The target is a JAB domain-containing protein from Methanobacterium.

Target sequence: MSKIKFKSLNNEFCVEINDLIISNIQNICIDARTNETGGILIGNYLDKNNAIIIEITGPSKDSKQSACKFNSGINGLIKLLNNKWNLGQYYIGEWHSHPDSSPQPSKIDDMQMKKLSIDKALKCPEPILLIIGGNRDKGWELSVHVYTKDSKVPLVKEN

Starting minibinder sequence: SPYDSALSMLQDVLDKAKRAGNKEMAKHLEKAMAILRKAKAEGKEYPSDEDYDKIRSELIEALNQ

Folding the sequences together gives this model.
């Protein structure tokens, strides 16, 4: 099971994610077809500036008020909370798709992530945004950014 | 019901949070549980979009306490 690392140019931030989580994101995107989909990133910090994405949730899009939102969204979070004492799993950011498009964040994405970075109740001052663009046929592209109240820091995939 | 299962699991988490002395986590859990109880009392099979968002926010905030 291989891990993929993304680093900022100055090596200040590093984000790890394994191939299984990326494959899961891709499958969620395939099932959503042309609809934008997304969820939250759950993970842990290896140290101050190094994060590992351990889990994702979905859905977060507004298309349904169904059993799916309750079962995967709410019940998923309750299960994480129940296991928290042994695992140290935290909300560390957001993910979403840009179907058939570039994975680069929009200005709306930037504003939302800035709001998250300053939300004192959330206690996540450096939230991660992972965007998946493209499609199965033409290929998938990822972008990873870390936001702070003052900055938007792109991370580049490491070989 | 989906509410009863979620509320039972949340009670277990709340008890753990209180035993650990994590008052902020307990506060967020209690808020989420209150919204779930209200939604159950309204007779809806699942929470409204507004209630879903509030519950989700409280649970995310609890997770990071």

All structures and changes in binding described here are computed predictions, unconfirmed by experiment.

Problem: The first trial takes the starting design as the reference. What does Tyr3Phe/Leu36Lys/Gln65Ser do to it?

Solution: The combination is predicted to be very harmful, and the reference stays. No reliable bound structure emerges, so only the old contacts offer clues. In helix 2, Leu36 packs against the target's Phe70, as Tyr3 does faintly, and a charged lysine may suit that ring poorly. Serine may be too short to keep the terminal Gln65's hydrogen bond to the target's Lys123.

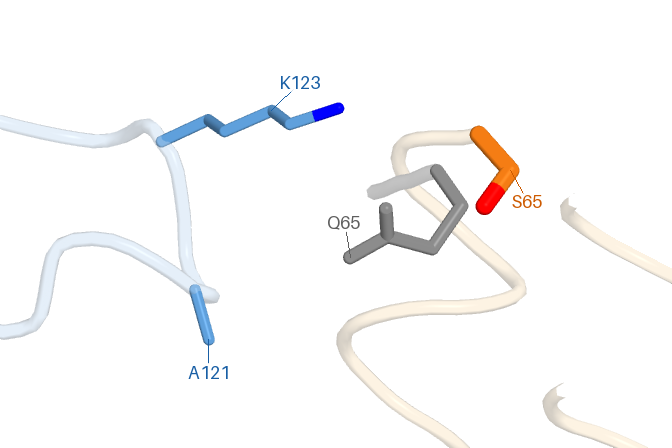
Gln65Ser near the target's Ala121 and Lys123, with the old side chain gray, the new one orange and target residues blue. Throughout, dashed lines are the polar contacts of just the one model drawn; some don't hold up in repeat predictions, and the text doesn't count them.

Problem: How does Leu36Phe/Glu61Asp/Leu63Met fare?

Solution: It is predicted to be harmless but no real gain, so the reference is kept. Phe36 still contacts the target's Phe70 and adds Ile74. In helix 3, Asp61 leaves a negative charge beside the target's Asp119, while Met63 stays against its Leu81, Tyr90 and Tyr91. Each mutation largely preserves the chemistry, which may explain the tie.

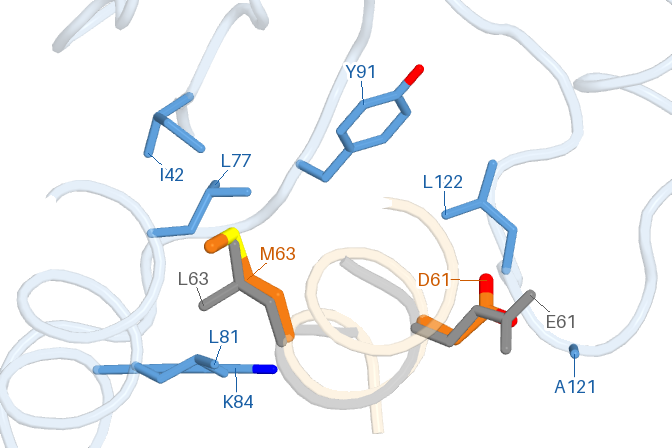
Leu63Met and Glu61Asp, with target residues including Leu81, Tyr91 and Ala121.

Problem: What follows from Met25Glu/Tyr52Leu/Leu63Val?

Solution: The modelled interaction gets much weaker, with no dependable placement, and the mutations are dropped. Met25 in helix 2 lies against the target's Lys84 and Trp85, where glutamate would replace a nonpolar contact with a charge. In helix 3, smaller residues may underfill the spaces Tyr52 occupies by the target's Ile74 and Leu63 by its Leu81.

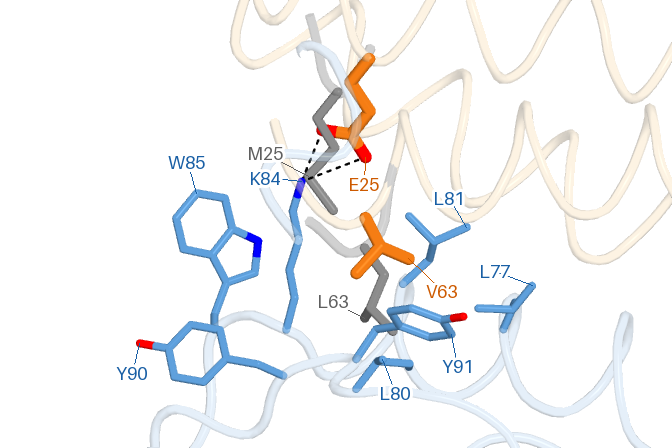
Leu63Val and Met25Glu near the target's Leu81, Lys84, Trp85 and Tyr91.

Problem: What happens with Leu59Trp/Glu61Ile/Asn64His, all in helix 3?

Solution: This variant comes out far behind in the prediction and is discarded. Its binding mode is uncertain. Tryptophan may crowd the spot where Leu59 meets the target's Leu77 and Leu81, and histidine may not reproduce Asn64's hydrogen bonds to the target backbone at Tyr91 and Leu122. Any benefit from removing Glu61's charge is hidden.

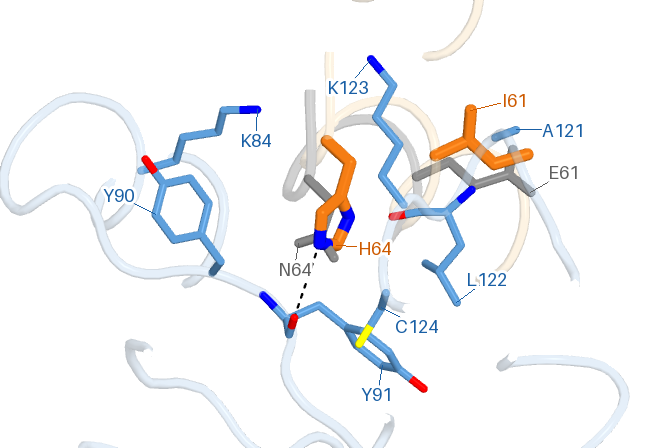
Asn64His and Glu61Ile near the target's Tyr91, Ala121 and Leu122.

Problem: How does Met9Gln/Val13Ile/Leu63Phe compare with the reference?

Solution: It comes out far ahead in the prediction and becomes the reference. In helix 1, Gln9 retains methionine's contact with the target's Ile78, and its amide adds a hydrogen bond to Asn75. The binder's Ser5 and Ala6 now bond to that asparagine too. Ile13 keeps the target's Asn82 but leaves Leu81, while Phe63 moves away from the target's Tyr90 and Tyr91 to lie against Leu81, Asn82 and Trp85.

The new polar anchor and aromatic packing plausibly outweigh the losses, which include the binder's Lys16 contacts with Asn82 and Trp85. No single mutation can be credited.

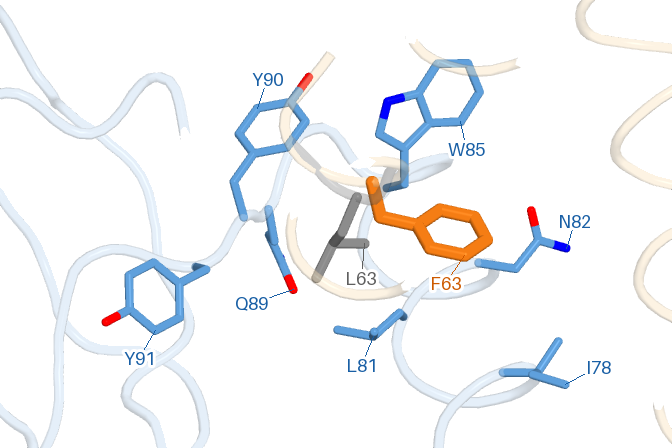
Leu63Phe among target residues including Leu81, Asn82 and Trp85.

Problem: What is the effect of Ile13Leu/His28Val/Ile60Val?

Solution: The predicted effect is strongly negative, and the reference stands. No convincing complex is found. Shortening Ile60 in helix 3 could loosen its fit against the target's Ile40 and Tyr91, and leucine changes the shape that position 13 presents to its Asn82. His28 in helix 2 only grazes the target, so these contacts explain little of so large a drop.

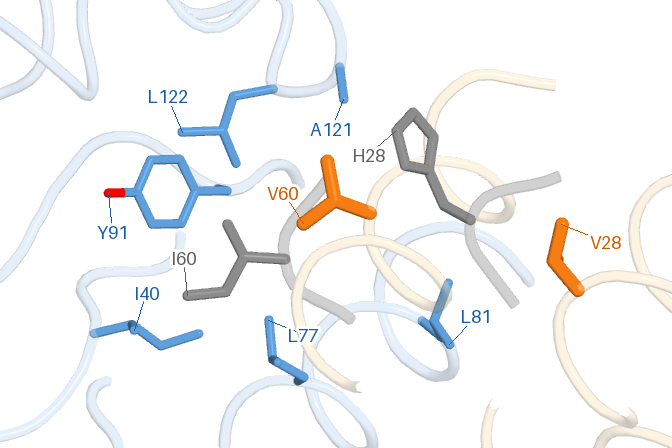
Ile60Val and His28Val near the target's Ile40, Tyr91 and Ala121.

Problem: Where does Met25Leu/Tyr52Arg leave the design?

Solution: It falls far behind in the prediction, without a settled binding mode, and is set aside. Tyr52 covers the target's Ile74, a nonpolar surface that may suit a ring better than charged arginine. Branched leucine may also fit the target's Trp85 less well than flexible Met25.

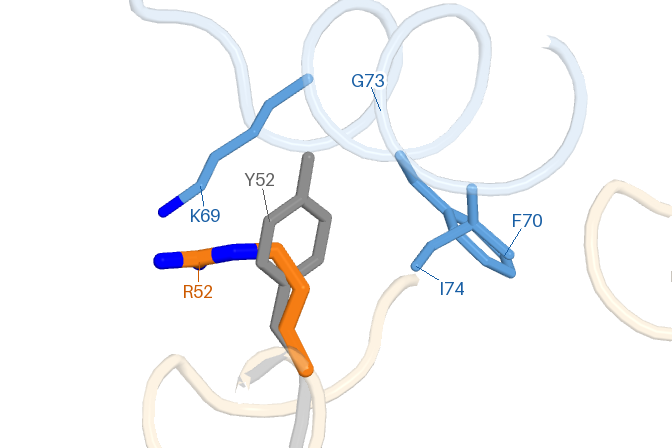
Tyr52Arg near the target's Lys69 and Ile74, with the variant overlaid on the earlier design's pose.

Problem: How does helix 3 respond to Tyr52Asp/Leu59Ile/Phe63Met?

Solution: The modelled interaction gets much weaker, so none of these is kept. The binder shifts on the target. Asp52 sits against the target's Lys69 and Ile74, Ile59 trades its Ile78 for Leu77, and Met63 leaves its Asn82 and Trp85 for Ile42 and Tyr91. The binder's Ser5 and Ala6 lose their bonds to Asn75. Methionine was tolerated at 63 earlier, so it may simply fail to support the newer arrangement.

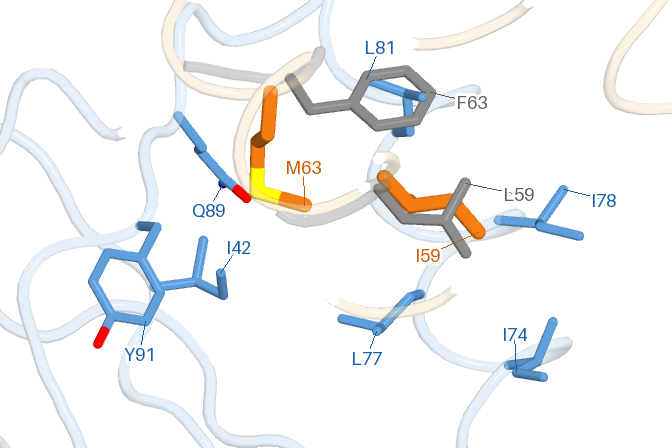
Phe63Met and Leu59Ile, with target residues including Ile42, Leu77, Ile78 and Leu81.

Problem: What does Ser5Asn/Arg56Leu/Phe63Trp bring?

Solution: It is predicted to be very harmful and goes no further. With no trustworthy structure, the causes are guesses. Asparagine may disturb Ser5's hydrogen bond to the target's Asn75, and tryptophan may be too bulky for Phe63's place beside its Leu81 and Trp85. Arg56 in helix 3 rests on the target's Leu77, which leucine could in principle suit.

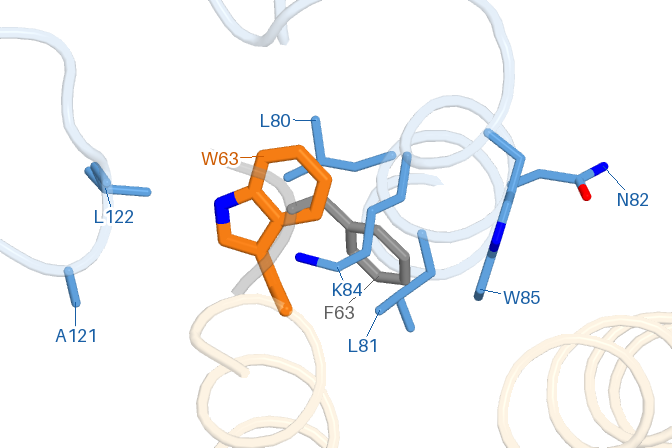
Phe63Trp near the target's Leu81, Asn82 and Trp85.

Problem: Which way does Tyr3Trp/Gln9Leu/Asn64Asp move the prediction?

Solution: The predicted effect is strongly negative, leaving the reference in place and the variant's position unresolved. Leucine's side chain cannot make Gln9's hydrogen bond to the target's Asn75. Aspartate lacks Asn64's amide donor, which may matter against the target backbone at Tyr91 and Leu122. Tryptophan also adds bulk where Tyr3 meets the target's Phe70.

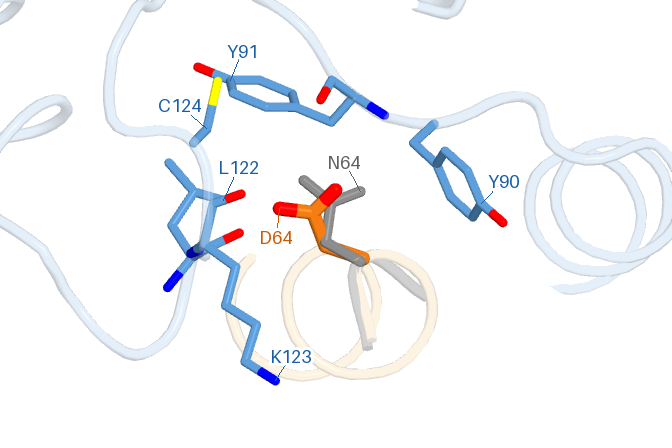
Asn64Asp near the target's Tyr91 and Leu122, with the variant overlaid on the earlier design's pose.

Problem: What comes of Pro47Ala/Glu61Trp/Phe63Tyr?

Solution: The modelled interaction gets much weaker, and the reference is retained. Trp61 gains a hydrogen bond to the target's Asp119, but Ala47, in the loop before helix 3, only brushes the Phe70 that proline packed against. Tyr63 leaves the target's Asn82 and Trp85 for a site by Ile42 and Tyr90. The binder's Ser5, Ala6 and Gln9 all lose their bonds to Asn75, which may outweigh the gain at 61.

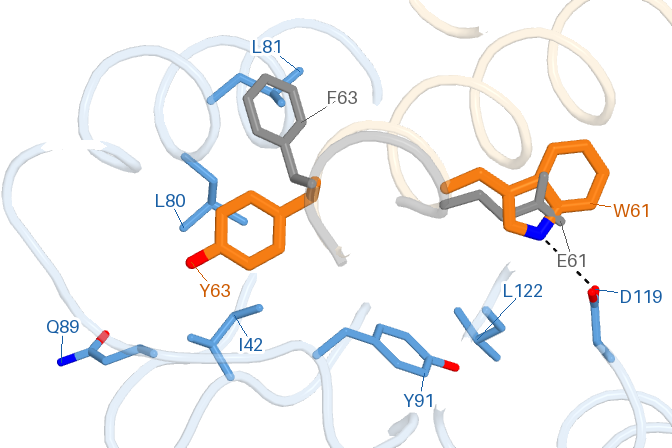
Phe63Tyr and Glu61Trp, with target residues including Ile42, Leu81 and Asp119.

Problem: How does the design take Tyr46His/Asp49Glu/Leu59Met?

Solution: The set is predicted to be very harmful and is rejected, with no clear docking position. The loop residue Tyr46 spans the target's Ser66, Ala67 and Phe70, which the smaller histidine may cover poorly. Methionine could alter Leu59's fit against the target's Ile78. Asp49 has no stable contact to lose.

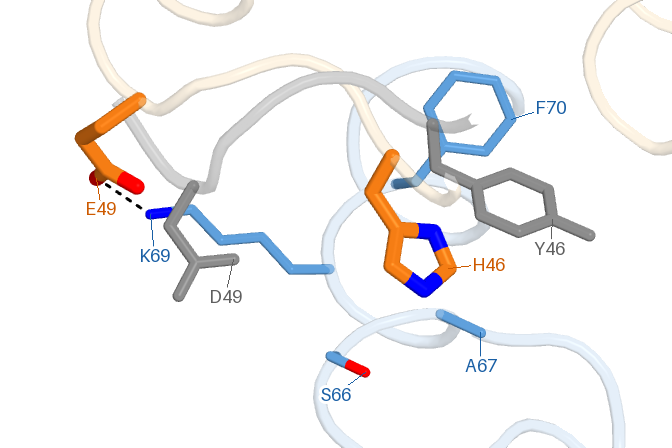
Tyr46His and Asp49Glu near the target's Ser66, Ala67, Lys69 and Phe70.

Problem: What is the result of Pro47Tyr/Tyr52His?

Solution: The pair comes out far behind in the prediction and is not adopted. The binder moves: Tyr47 leaves the target's Phe70 for Ile74 and bonds to Asp62, while His52 leaves Ile74 and bonds to the target backbone at Ser72. New salt bridges form too, but apparently cannot make up for helix 1 losing its packing on the target's Phe70 and Ser5's bond to Asn75.

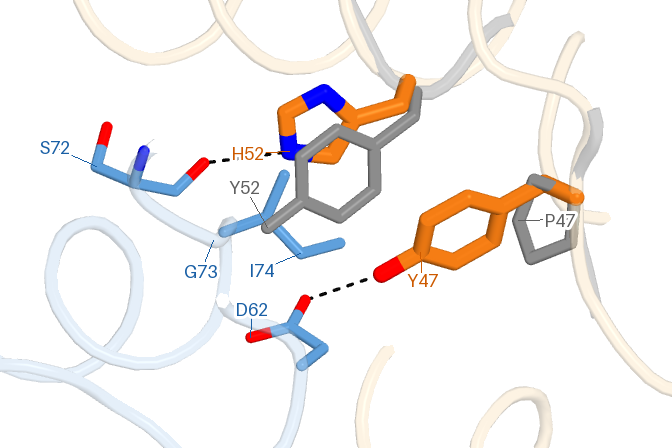
Tyr52His and Pro47Tyr near the target's Asp62, Ser72 and Ile74, with the old binder overlaid on the new pose.

Problem: What does Pro2Gln/Tyr3Val/His28Phe change?

Solution: Its predicted effect is strongly negative, so the reference holds. Gln2 and Val3 still touch the target's Phe70, and Phe28 finds no lasting partner. However, the binder's Ser5, Ala6 and Gln9 all release Asn75. The residues that begin helix 1 may help position those hydrogen bonds.

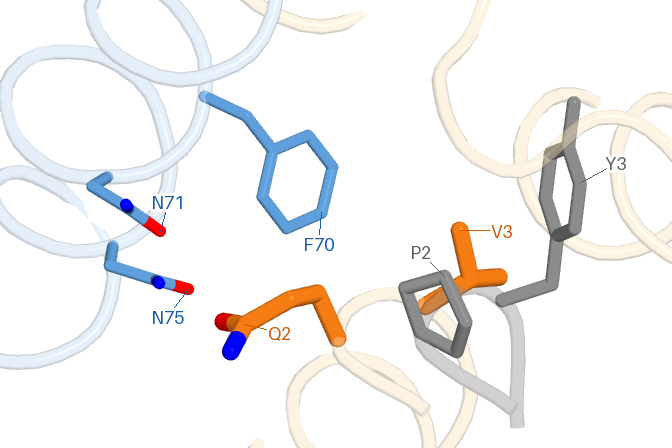
Pro2Gln and Tyr3Val near the target's Phe70, Asn71 and Asn75.

Problem: How does Pro47Leu/Glu61Tyr perform?

Solution: The pair is predicted to be helpful and becomes the reference. Tyr61 removes a negative charge beside the target's Asp119, hydrogen-bonds to it instead, and keeps the packing on Ala121 and Leu122. Leu47 maintains a nonpolar contact with the target's Phe70, although Tyr46 loses its own, and Leu59 gains the target's Leu77.

Replacing repulsion with a bond is a plausible cause, though the mutations are not tested separately. Unlike the Trp61 variant, this one keeps the Asn75 bonds.

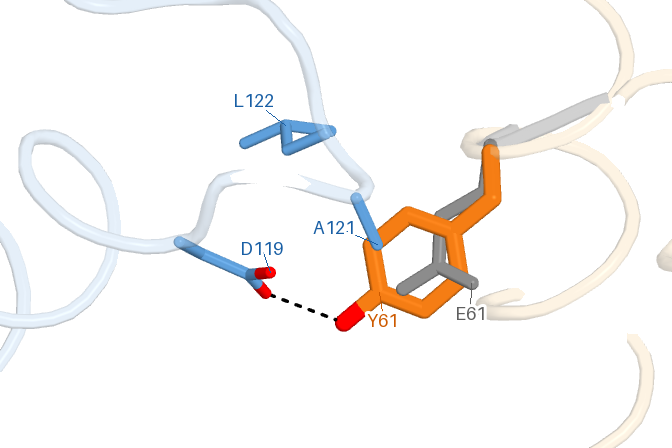
Glu61Tyr beside the target's Asp119, Ala121 and Leu122.

Problem: What difference does Pro2His/Tyr52His make?

Solution: It comes out about level in the prediction, so the reference is unchanged. His2 gives up the target's Phe70 but keeps a backbone hydrogen bond to Asn75. His52 loses the target's Ser60 but stays on Ile74. Histidine thus seems tolerable at 52, hinting that Tyr47 was the trouble in the earlier pairing, although the reference differed then.

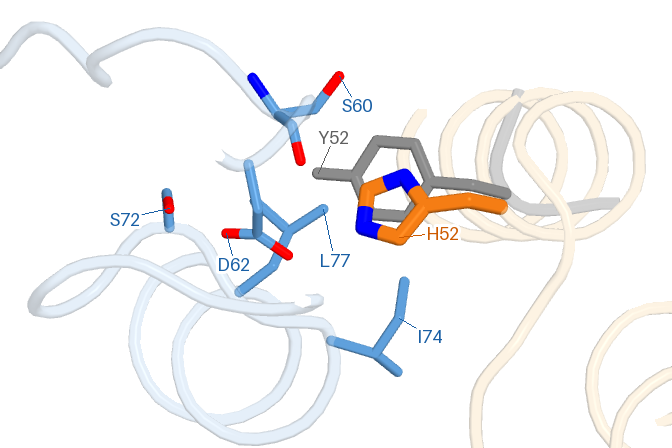
Tyr52His, with target residues including Ser60 and Ile74.

The best design overall carries Met9Gln/Val13Ile/Pro47Leu/Glu61Tyr/Leu63Phe. It comes out far ahead of the start in the prediction, with a confidently modelled interface.

Its sequence is: SPYDSALSQLQDILDKAKRAGNKEMAKHLEKAMAILRKAKAEGKEYLSDEDYDKIRSELIYAFNQ

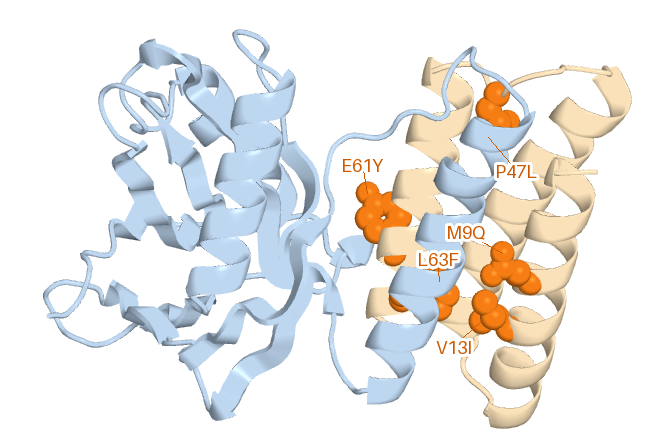
The whole final complex, with the target pale blue, the binder pale orange and side chains that differ from the start as orange spheres.

The predictions favor a binder that surrounds the target's Asn75 with hydrogen bonds from Ser5, Gln9 and the helix 1 backbone. Around that anchor they favor rings and nonpolar side chains: Pro2, Tyr3 and Leu47 on the target's Phe70, a ring at 52 and Ile55 on its Ile74, Leu10 and Leu59 on its Ile78, and Ile60 on its Ile40 and Tyr91. Toward the binder's end, they favor phenylalanine at 63 against the target's Leu81 and Trp85, a neutral donor such as tyrosine at 61 facing its Asp119, and the amides of Asn64 and Gln65 bonding to its backbone.

They disfavor variants that put charges on the nonpolar patches, shrink well-packed side chains, replace Phe63 or gain contacts at the expense of the Asn75 bonds. Because every trial combines mutations, these preferences for individual positions remain inferences.